Changing a nanobody against an Oceanospirillales ferredoxin

An aspartate stands out at this site on Oceanospirillales ferredoxin, a negative charge set between an isoleucine and a tyrosine in a loop. The binder is a nanobody, and both chains are numbered sequentially, with no antibody scheme. All structures and binding effects here come from computation, and none is measured.

Target: MSLQLSQTPQPGELQLHPERTLLQTLQQAGHPWREACRNGVCGICACKLLVGTIDYKTHLPRGLNQLELDEGLILPCIAYPTSQHMQLDTPRYPK

Starting nanobody: QVKLEESGGGLVQAGGSLRLSCAASERTVRDRAMAWFRQAPGAEREFVAVINPSGRITYYADSVKGRFTISRDNAKVTVYLQMNNLKREDTAVYFCAVSKYPYMTALESNFLYWGQGTQVTVSS

Predicted complex (target, then binder):
């Protein structure tokens, strides 16, 4: 399973793990990513999912309204990968 | 209770095309992701394609990408699978499914309602 970021000066592919959130993978790879609640309530970690699928497991993405969900925004702090290929856009709230 | 009715399956020669349809009985389906899965003889059911509630966002399994197109018509509460350049390995029972959720997921356990399946057979 692989993750690409859509707009980064260092092109590269991150290895995804189905047992880790997208945020955990990003932070372990040294990408600055804003977070606060880490439970999906605040929406600070939000970005657009350009390619791929996810599972929030036991959480709900309460920090995103229905328009945001329909536009493809996700919360990496509670999102687990469920596709072989993923691509995220830049953070909605950059660090 | 949501009922899903698939149609459009059948026998087709390799290289041919088919269009599957799946009509849902309840308008509440319009707010949920919808997907196609398939199961070949002796295999586990596998993900094919998923589409978000608005129809603007899609994702495909590698084996069908570039050949299959998922779409939906929310006025008719119907999801479609256009299958082009069919190959023998596409032979399977195709199931439409409705997710519990509006977000894009390929995890089978996230799908609450399932159709009975429609047979697609590709001959060479």
């Amino acid at each position: 399973m692989s993750l690409q970021l859509s707009q980064t000066p260092q092109p590269g592919e991150l290895q995804l793990h189905p047992e880790r959130t997208l945020l955990q993978t990003l932070q372990q790879a040294g990408h600055p990513w804003r977070e606060a609640c880490r439970n999906g309530v605040c929406g600070i970690c939000a970005c657009k999912l350009l390619v791929g699928t996810i599972d929030y497991k036991t959480h709900l993405p309460r920090g995103l309204n229905q328009l945001e969900l329909d536009e493809g925004l996700i919360l990496p702090c509670i999102a687990y990968p469920t596709s072989q290929h993923m691509q995220l856009d830049t953070p909605r709230y950059p660090k | 209770q949501v009922k899903l009715e698939e149609s459009g399956g059948g026998l087709v020669q390799a290289g041919g095309s088919l269009r599957l349809s799946c009509a849902a009985s309840e308008r509440t389906v319009r707010d949920r992701a919808m997907a196609w899965f398939r199961q070949a003889p002796g295999a586990e059911r596998e993900f094919v394609a998923v589409i978000n509630p608005s129809g603007r966002i899609t994702y495909y399994a590698d084996s069908v990408k570039g050949r299959f197109t998922i779409s939906r018509d929310n006025a008719k509460v119907t999801v479609y699978l256009q299958m082009n350049n069919l190959k023998r390995e596409d032979t399977a029972v195709y199931f439409c499914a409705v997710s519990k959720y509006p977000y894009m997921t390929a995890l089978e356990s996230n799908f609450l309602y399932w159709g009975q399946g429609t047979q697609v057979t590709v001959s060479s």

That aspartate is target D55. The nanobody's CDR3 lies along target T53 to Y56, while CDR2 reaches target V51 to T53, D70 and H85. Each variant is built on and compared with the template, meaning the best design so far. Changes always refer to the nanobody.

The first variant is I57N/M104E/A106H. In CDR2, I57 grazes target D70 to G72. In CDR3, M104 and A106 rest on target T53, and M104 pairs backbone to backbone with target I54. With these changes, binding should weaken sharply. No reliable pose emerges, and the blame cannot be divided among the three.

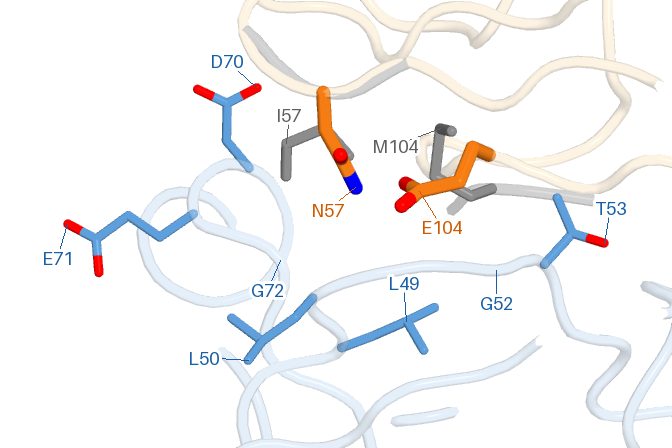
M104E and I57N, laid onto the earlier pose near target T53 and D70, with old side chains gray, new ones orange and target residues blue. Throughout, dashed lines are the polar contacts of just the one model drawn; the description keeps to bonds found in a majority of the models.

N52R changes a CDR2 asparagine that hydrogen bonds to the backbone of target D70. Its predicted binding is far weaker than the template's. The model cannot settle on a complex. Arginine might seem a natural partner for an aspartate, but it is probably too long for this close backbone contact.

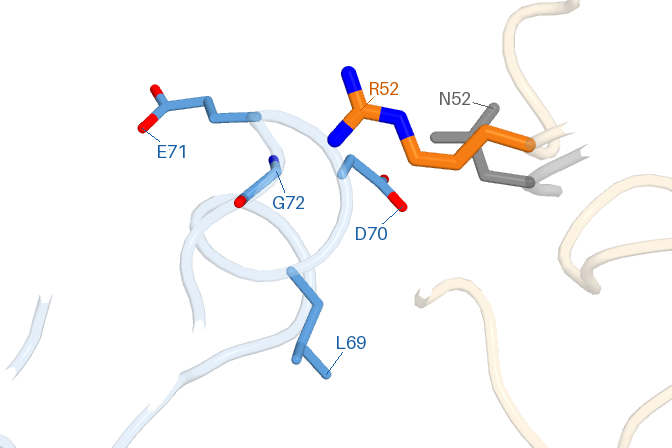
N52R beside target L69, D70 and E71.

I57N/Y59M/Y103F alters I57 and two tyrosines. Y59 in CDR2 covers target V51, G52, T53 and S83 and bonds to the H85 backbone. Y103 in CDR3 lies against target I54 and Y56, hydrogen bonding to D55 and the Y56 backbone. Set against the template, the variant is predicted to be far inferior. No dependable pose remains to show which change matters.

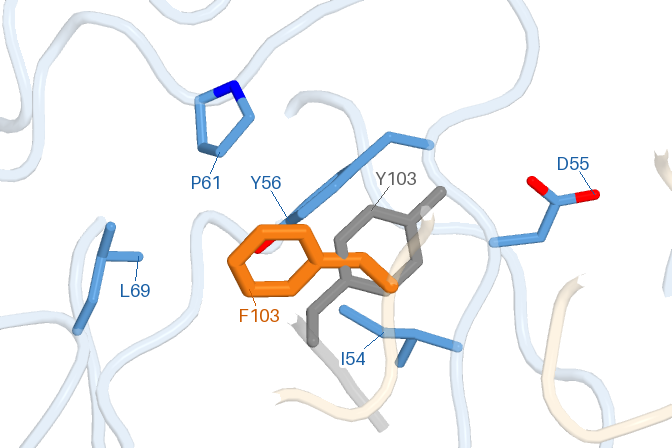
Y103F near target I54, D55 and Y56.

Y59E swaps only the ring spanning target V51 to T53 and S83. The computed comparison comes out worse. Glutamate touches target G52 and T53 and bonds to the G52 backbone, but gives up V51, S83 and H85. A flexible acid apparently cannot replace that broad aromatic cover.

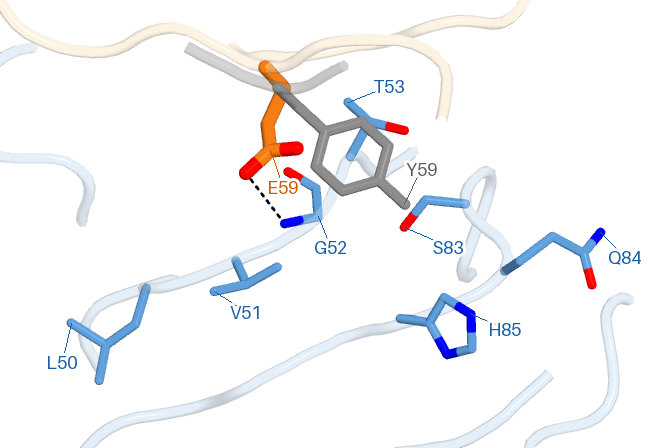
Y59E near target V51, G52, T53 and H85.

V50P/Y103S/N110Y changes V50, a CDR2 residue brushing target T53, along with Y103 on target I54 to Y56 and N110, which hydrogen bonds to target D55 from CDR3. Binding should fall steeply. There is no trustworthy pose. Proline could distort the backbone and serine removes a ring, but neither effect is isolated.

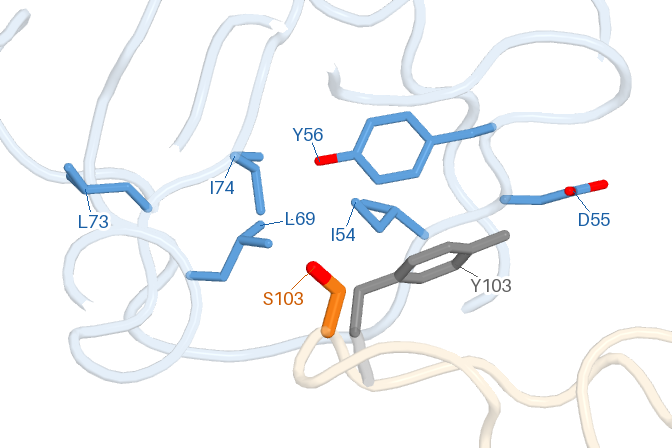
Y103S near target I54, D55 and Y56.

Y103T replaces just the tyrosine on target I54 to Y56. Modelled binding is weaker than the template's. Threonine still touches target I54 and Y56 but makes neither hydrogen bond, likely because it is too short.

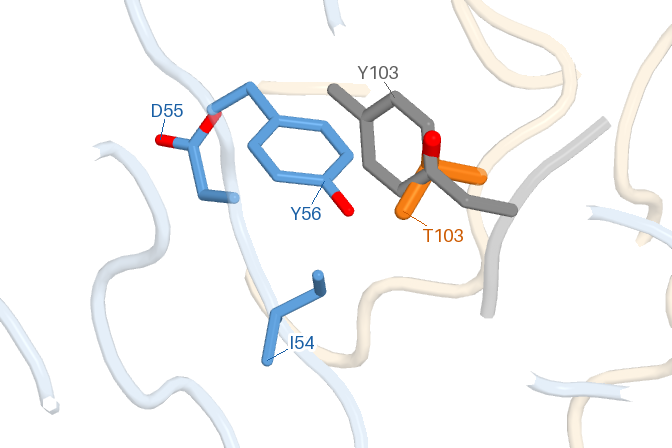
Y103T facing target I54, D55 and Y56.

P102V/Y103K/N110G changes a CDR3 proline lightly touching target L69, plus both residues that hydrogen bond to target D55. Against the template, it is predicted to bind far worse. No convincing complex forms. Losing proline and gaining glycine could loosen CDR3, though the lost ring may matter as much.

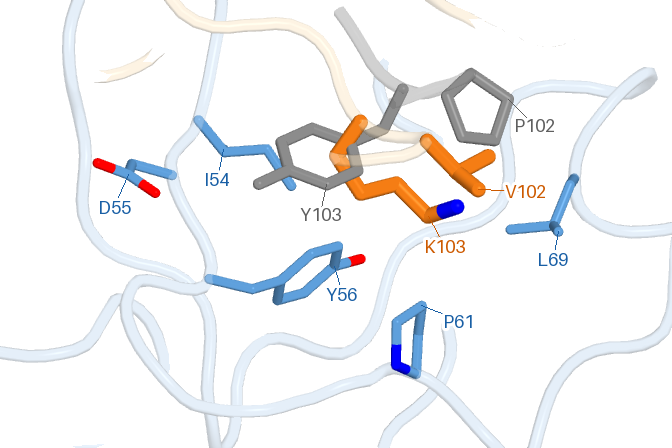
Y103K and P102V near target D55, Y56 and L69.

L107K replaces a CDR3 leucine resting against target D55. The predicted result is better, and this becomes the template. Lysine keeps the packing and adds a salt bridge to target D55, while nanobody N52 gains a bond to the target D70 side chain. A long chain with a positive tip plausibly suits an acidic neighbor better than leucine does.

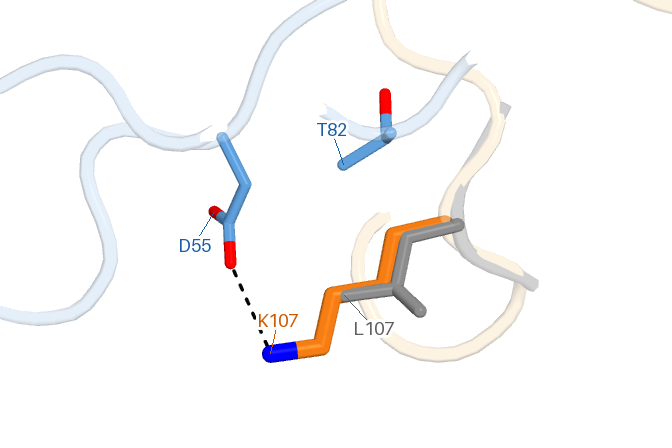
L107K beside target D55 and T82.

Y103F removes the hydroxyl from a ring that now packs along target I54 to Y56 and bonds to the Y56 backbone. Binding should weaken. Phenylalanine stays on target I54 and Y56 without that bond, and nanobody N52 and S54 lose their bonds to target D70. In this setting, the hydroxyl may help seat both loops.

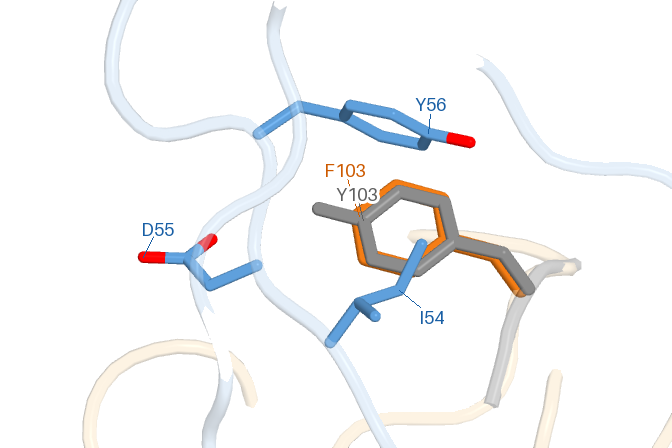
Y103F against target I54, D55 and Y56.

Y103T now takes the same ring off target I54 to Y56 with K107 present. Its computed binding is much weaker than the template's. Threonine retains some packing, and nanobody Y101 and P102 reach target L60 and L69, but CDR2 loses bonds to target D70 and H85. The smaller residue seems to let the nanobody shift.

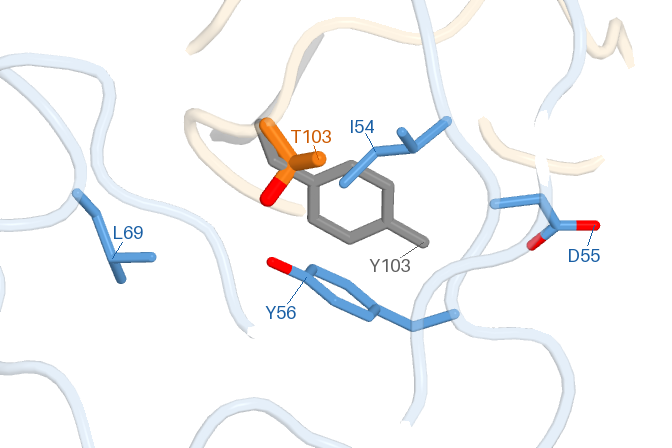
Y103T near target I54, Y56 and L69.

N110Y enlarges the asparagine bonded to target D55. Compared with the template, its predicted binding is inferior. Tyrosine keeps a bond to target D55 and packs there too, yet CDR2 again loses bonds to target D70 and H85. The local gain may come at the expense of fit elsewhere.

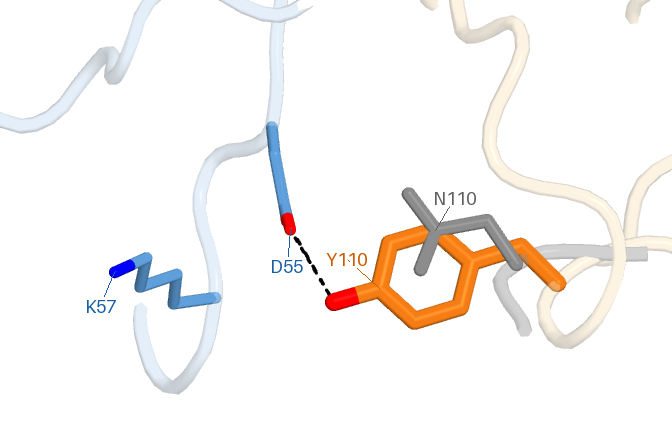
N110Y beside target D55 and K57.

I57L reshapes the side chain skimming target D70, E71 and G72. The prediction comes back better, so L57 joins K107 in the template. Leucine touches the same residues just as lightly, and nanobody M104 slips off target T53. The contacts do not explain the gain.

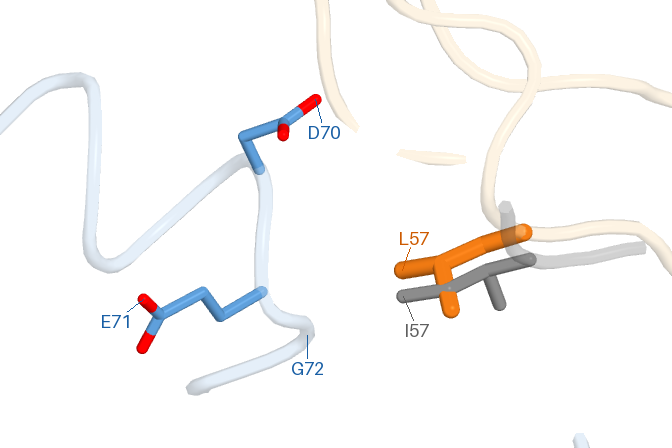
I57L near target D70, E71 and G72.

N110Y is applied to this template, where asparagine still bonds to target D55. Binding should weaken. Tyrosine again bonds to and packs on target D55, but nanobody K107 stops packing there and A106 leaves target T53. The ring may crowd its neighbors.

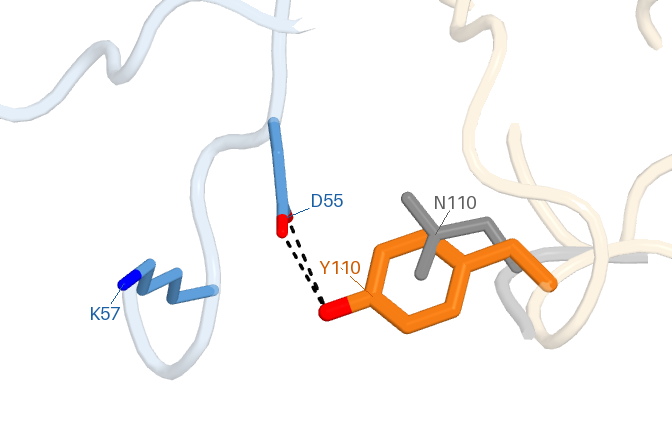
N110Y with target D55 and K57.

D31N neutralizes a CDR1 residue with no steady target contact. Predicted binding is on par with the template's, and the change is not kept. Asparagine only brushes target Q66, so this side chain probably contributes little.

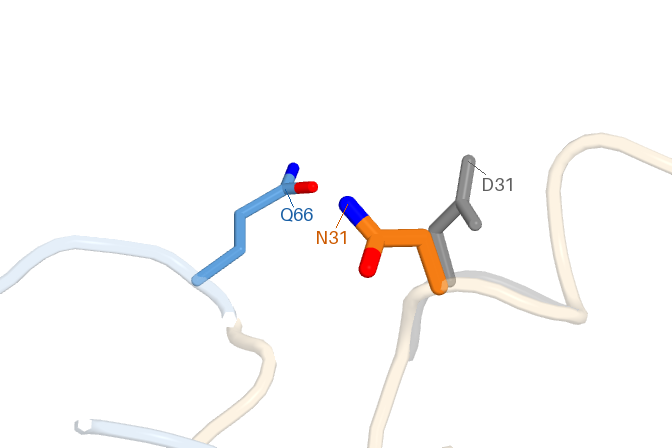
D31N near target Q66.

N110D turns the amide bonded to target D55 into an acid. Next to the template, modelled binding is far inferior. Two negative charges now sit close together, and with size nearly unchanged, repulsion in place of a hydrogen bond is the likely cause.

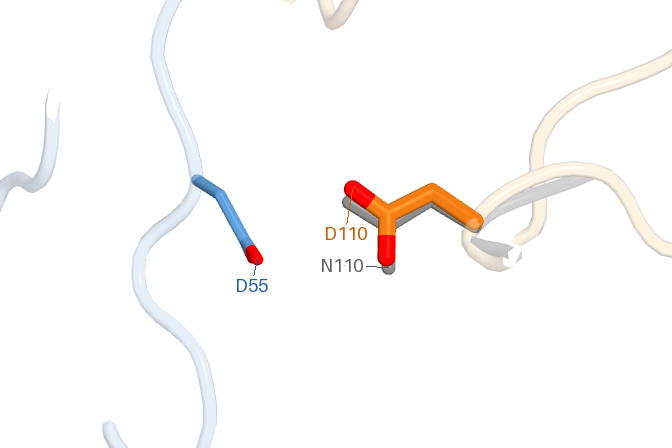
N110D opposite target D55.

M104Q changes the residue whose backbone pairs with target I54. The computed outcome is far worse. The pairing survives and glutamine even packs on target T53, so the contacts offer no clear reason. One possibility is that a polar amide is costly to bury here.

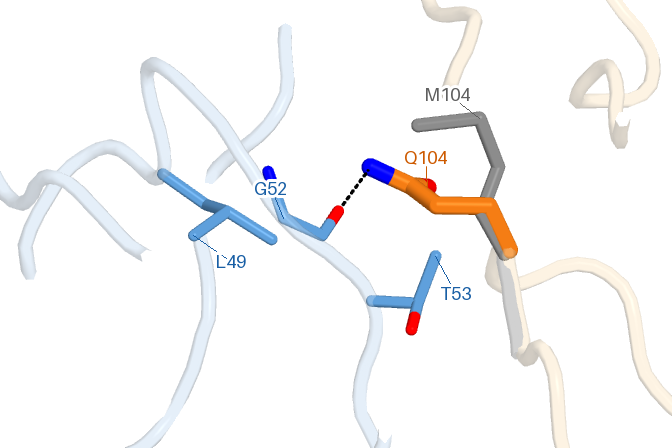
M104Q near target L49, G52 and T53.

Y103F/A106N/N110Y changes the tyrosine on target I54 and Y56, the alanine now touching target T53 and T82, and the asparagine on target D55. With all three, binding should strengthen, and this becomes the template. F103 packs on target Y56, P61 and L69. N106 hydrogen bonds to target T53 and T82, and Y110 engages target D55 and the Y56 backbone. Nanobody D31, P53 and Y101 gain contacts, although the salt bridges from nanobody R56 to target D70 and from K107 to target D55 disappear.

Y103F and N110Y each score as predicted losses alone, so context matters. Y110 may take over the backbone bond that Y103 supplied, freeing F103 to lie on a more hydrophobic patch. A106N is never tried alone, so the credit belongs to the set.

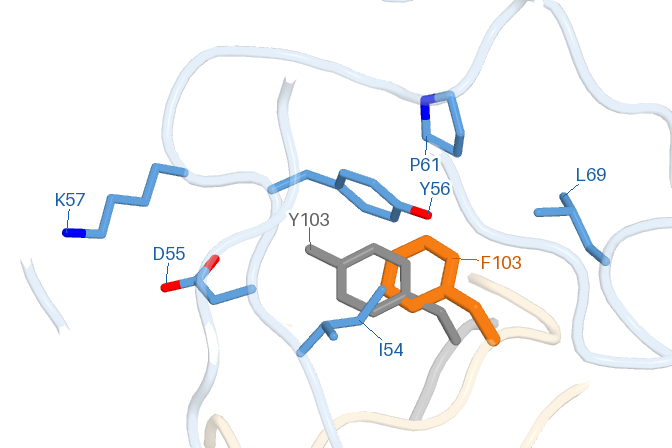
Y103F among target Y56, P61 and L69.

M104Q/N106A/K107L alters the methionine paired with target I54, the asparagine bonded to target T53 and T82, and the lysine packed on target D55 and T82. Its expected binding is weaker than the template's. A106 and L107 keep some packing, but N106's bonds and the contacts with target T82 go, as do the bonds from nanobody Y59 to target H85 and T105 to target I54. Since M104Q is harmful alone in an earlier prediction, the two reversions cannot be judged separately.

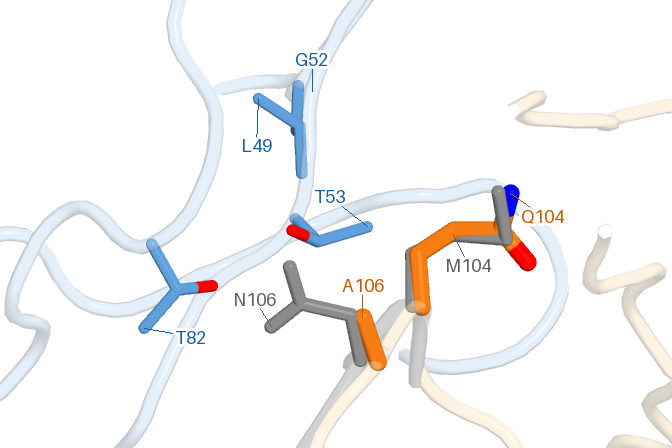
M104Q and N106A near target G52, T53 and T82.

M104L puts another hydrophobic side chain on the residue paired with target I54. Against the template, predicted binding is about the same, and methionine stays. The backbone bond persists, while nanobody F103 trades target L69 for I54. Together with the glutamine result, this suggests a preference for a nonpolar side chain.

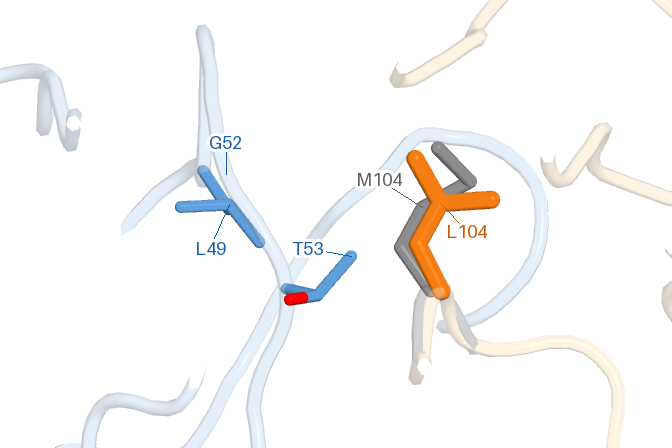
M104L near target L49, G52 and T53.

The best design overall carries I57L/Y103F/A106N/L107K/N110Y. It is predicted to bind far better than the start, with a confidently modelled interface.

Final nanobody: QVKLEESGGGLVQAGGSLRLSCAASERTVRDRAMAWFRQAPGAEREFVAVINPSGRLTYYADSVKGRFTISRDNAKVTVYLQMNNLKREDTAVYFCAVSKYPFMTNKESYFLYWGQGTQVTVSS

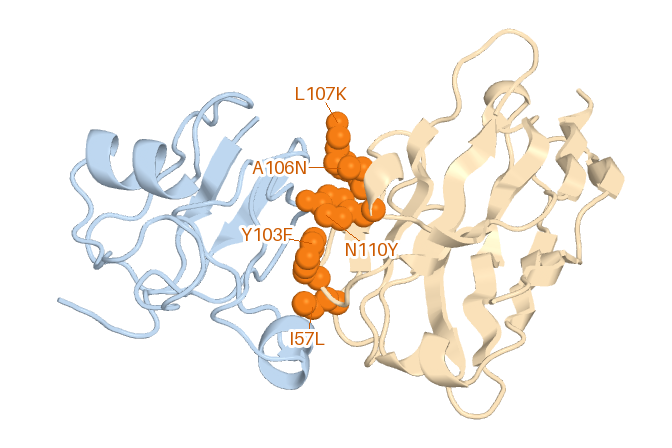
The final complex, with the target pale blue, the nanobody pale orange and the side chains that differ from the start as orange spheres.

For this target, the predictions favor a CDR3 that follows the T53 to Y56 loop, with nanobody 104 and 105 bonding to the target I54 backbone and methionine or leucine at 104. They favor an aromatic ring at nanobody 103, a neutral hydrogen bond donor at 110 facing target D55, and lysine at 107, even though its salt bridge does not last. F103 and Y110 are favored only as a set with N106, whose amide links target T53 and T82. In CDR2, they favor tyrosine at 59 across target V51 to T53, compact polar N52 and S54 at target D70, and leucine at 57.

The predictions argue against acids at nanobody 59 and 110, arginine at 52, threonine at 103 and glutamine at 104. They also warn against judging a change by its own contacts, since a closer fit at target D55 can coincide with lost bonds at target D70 and H85.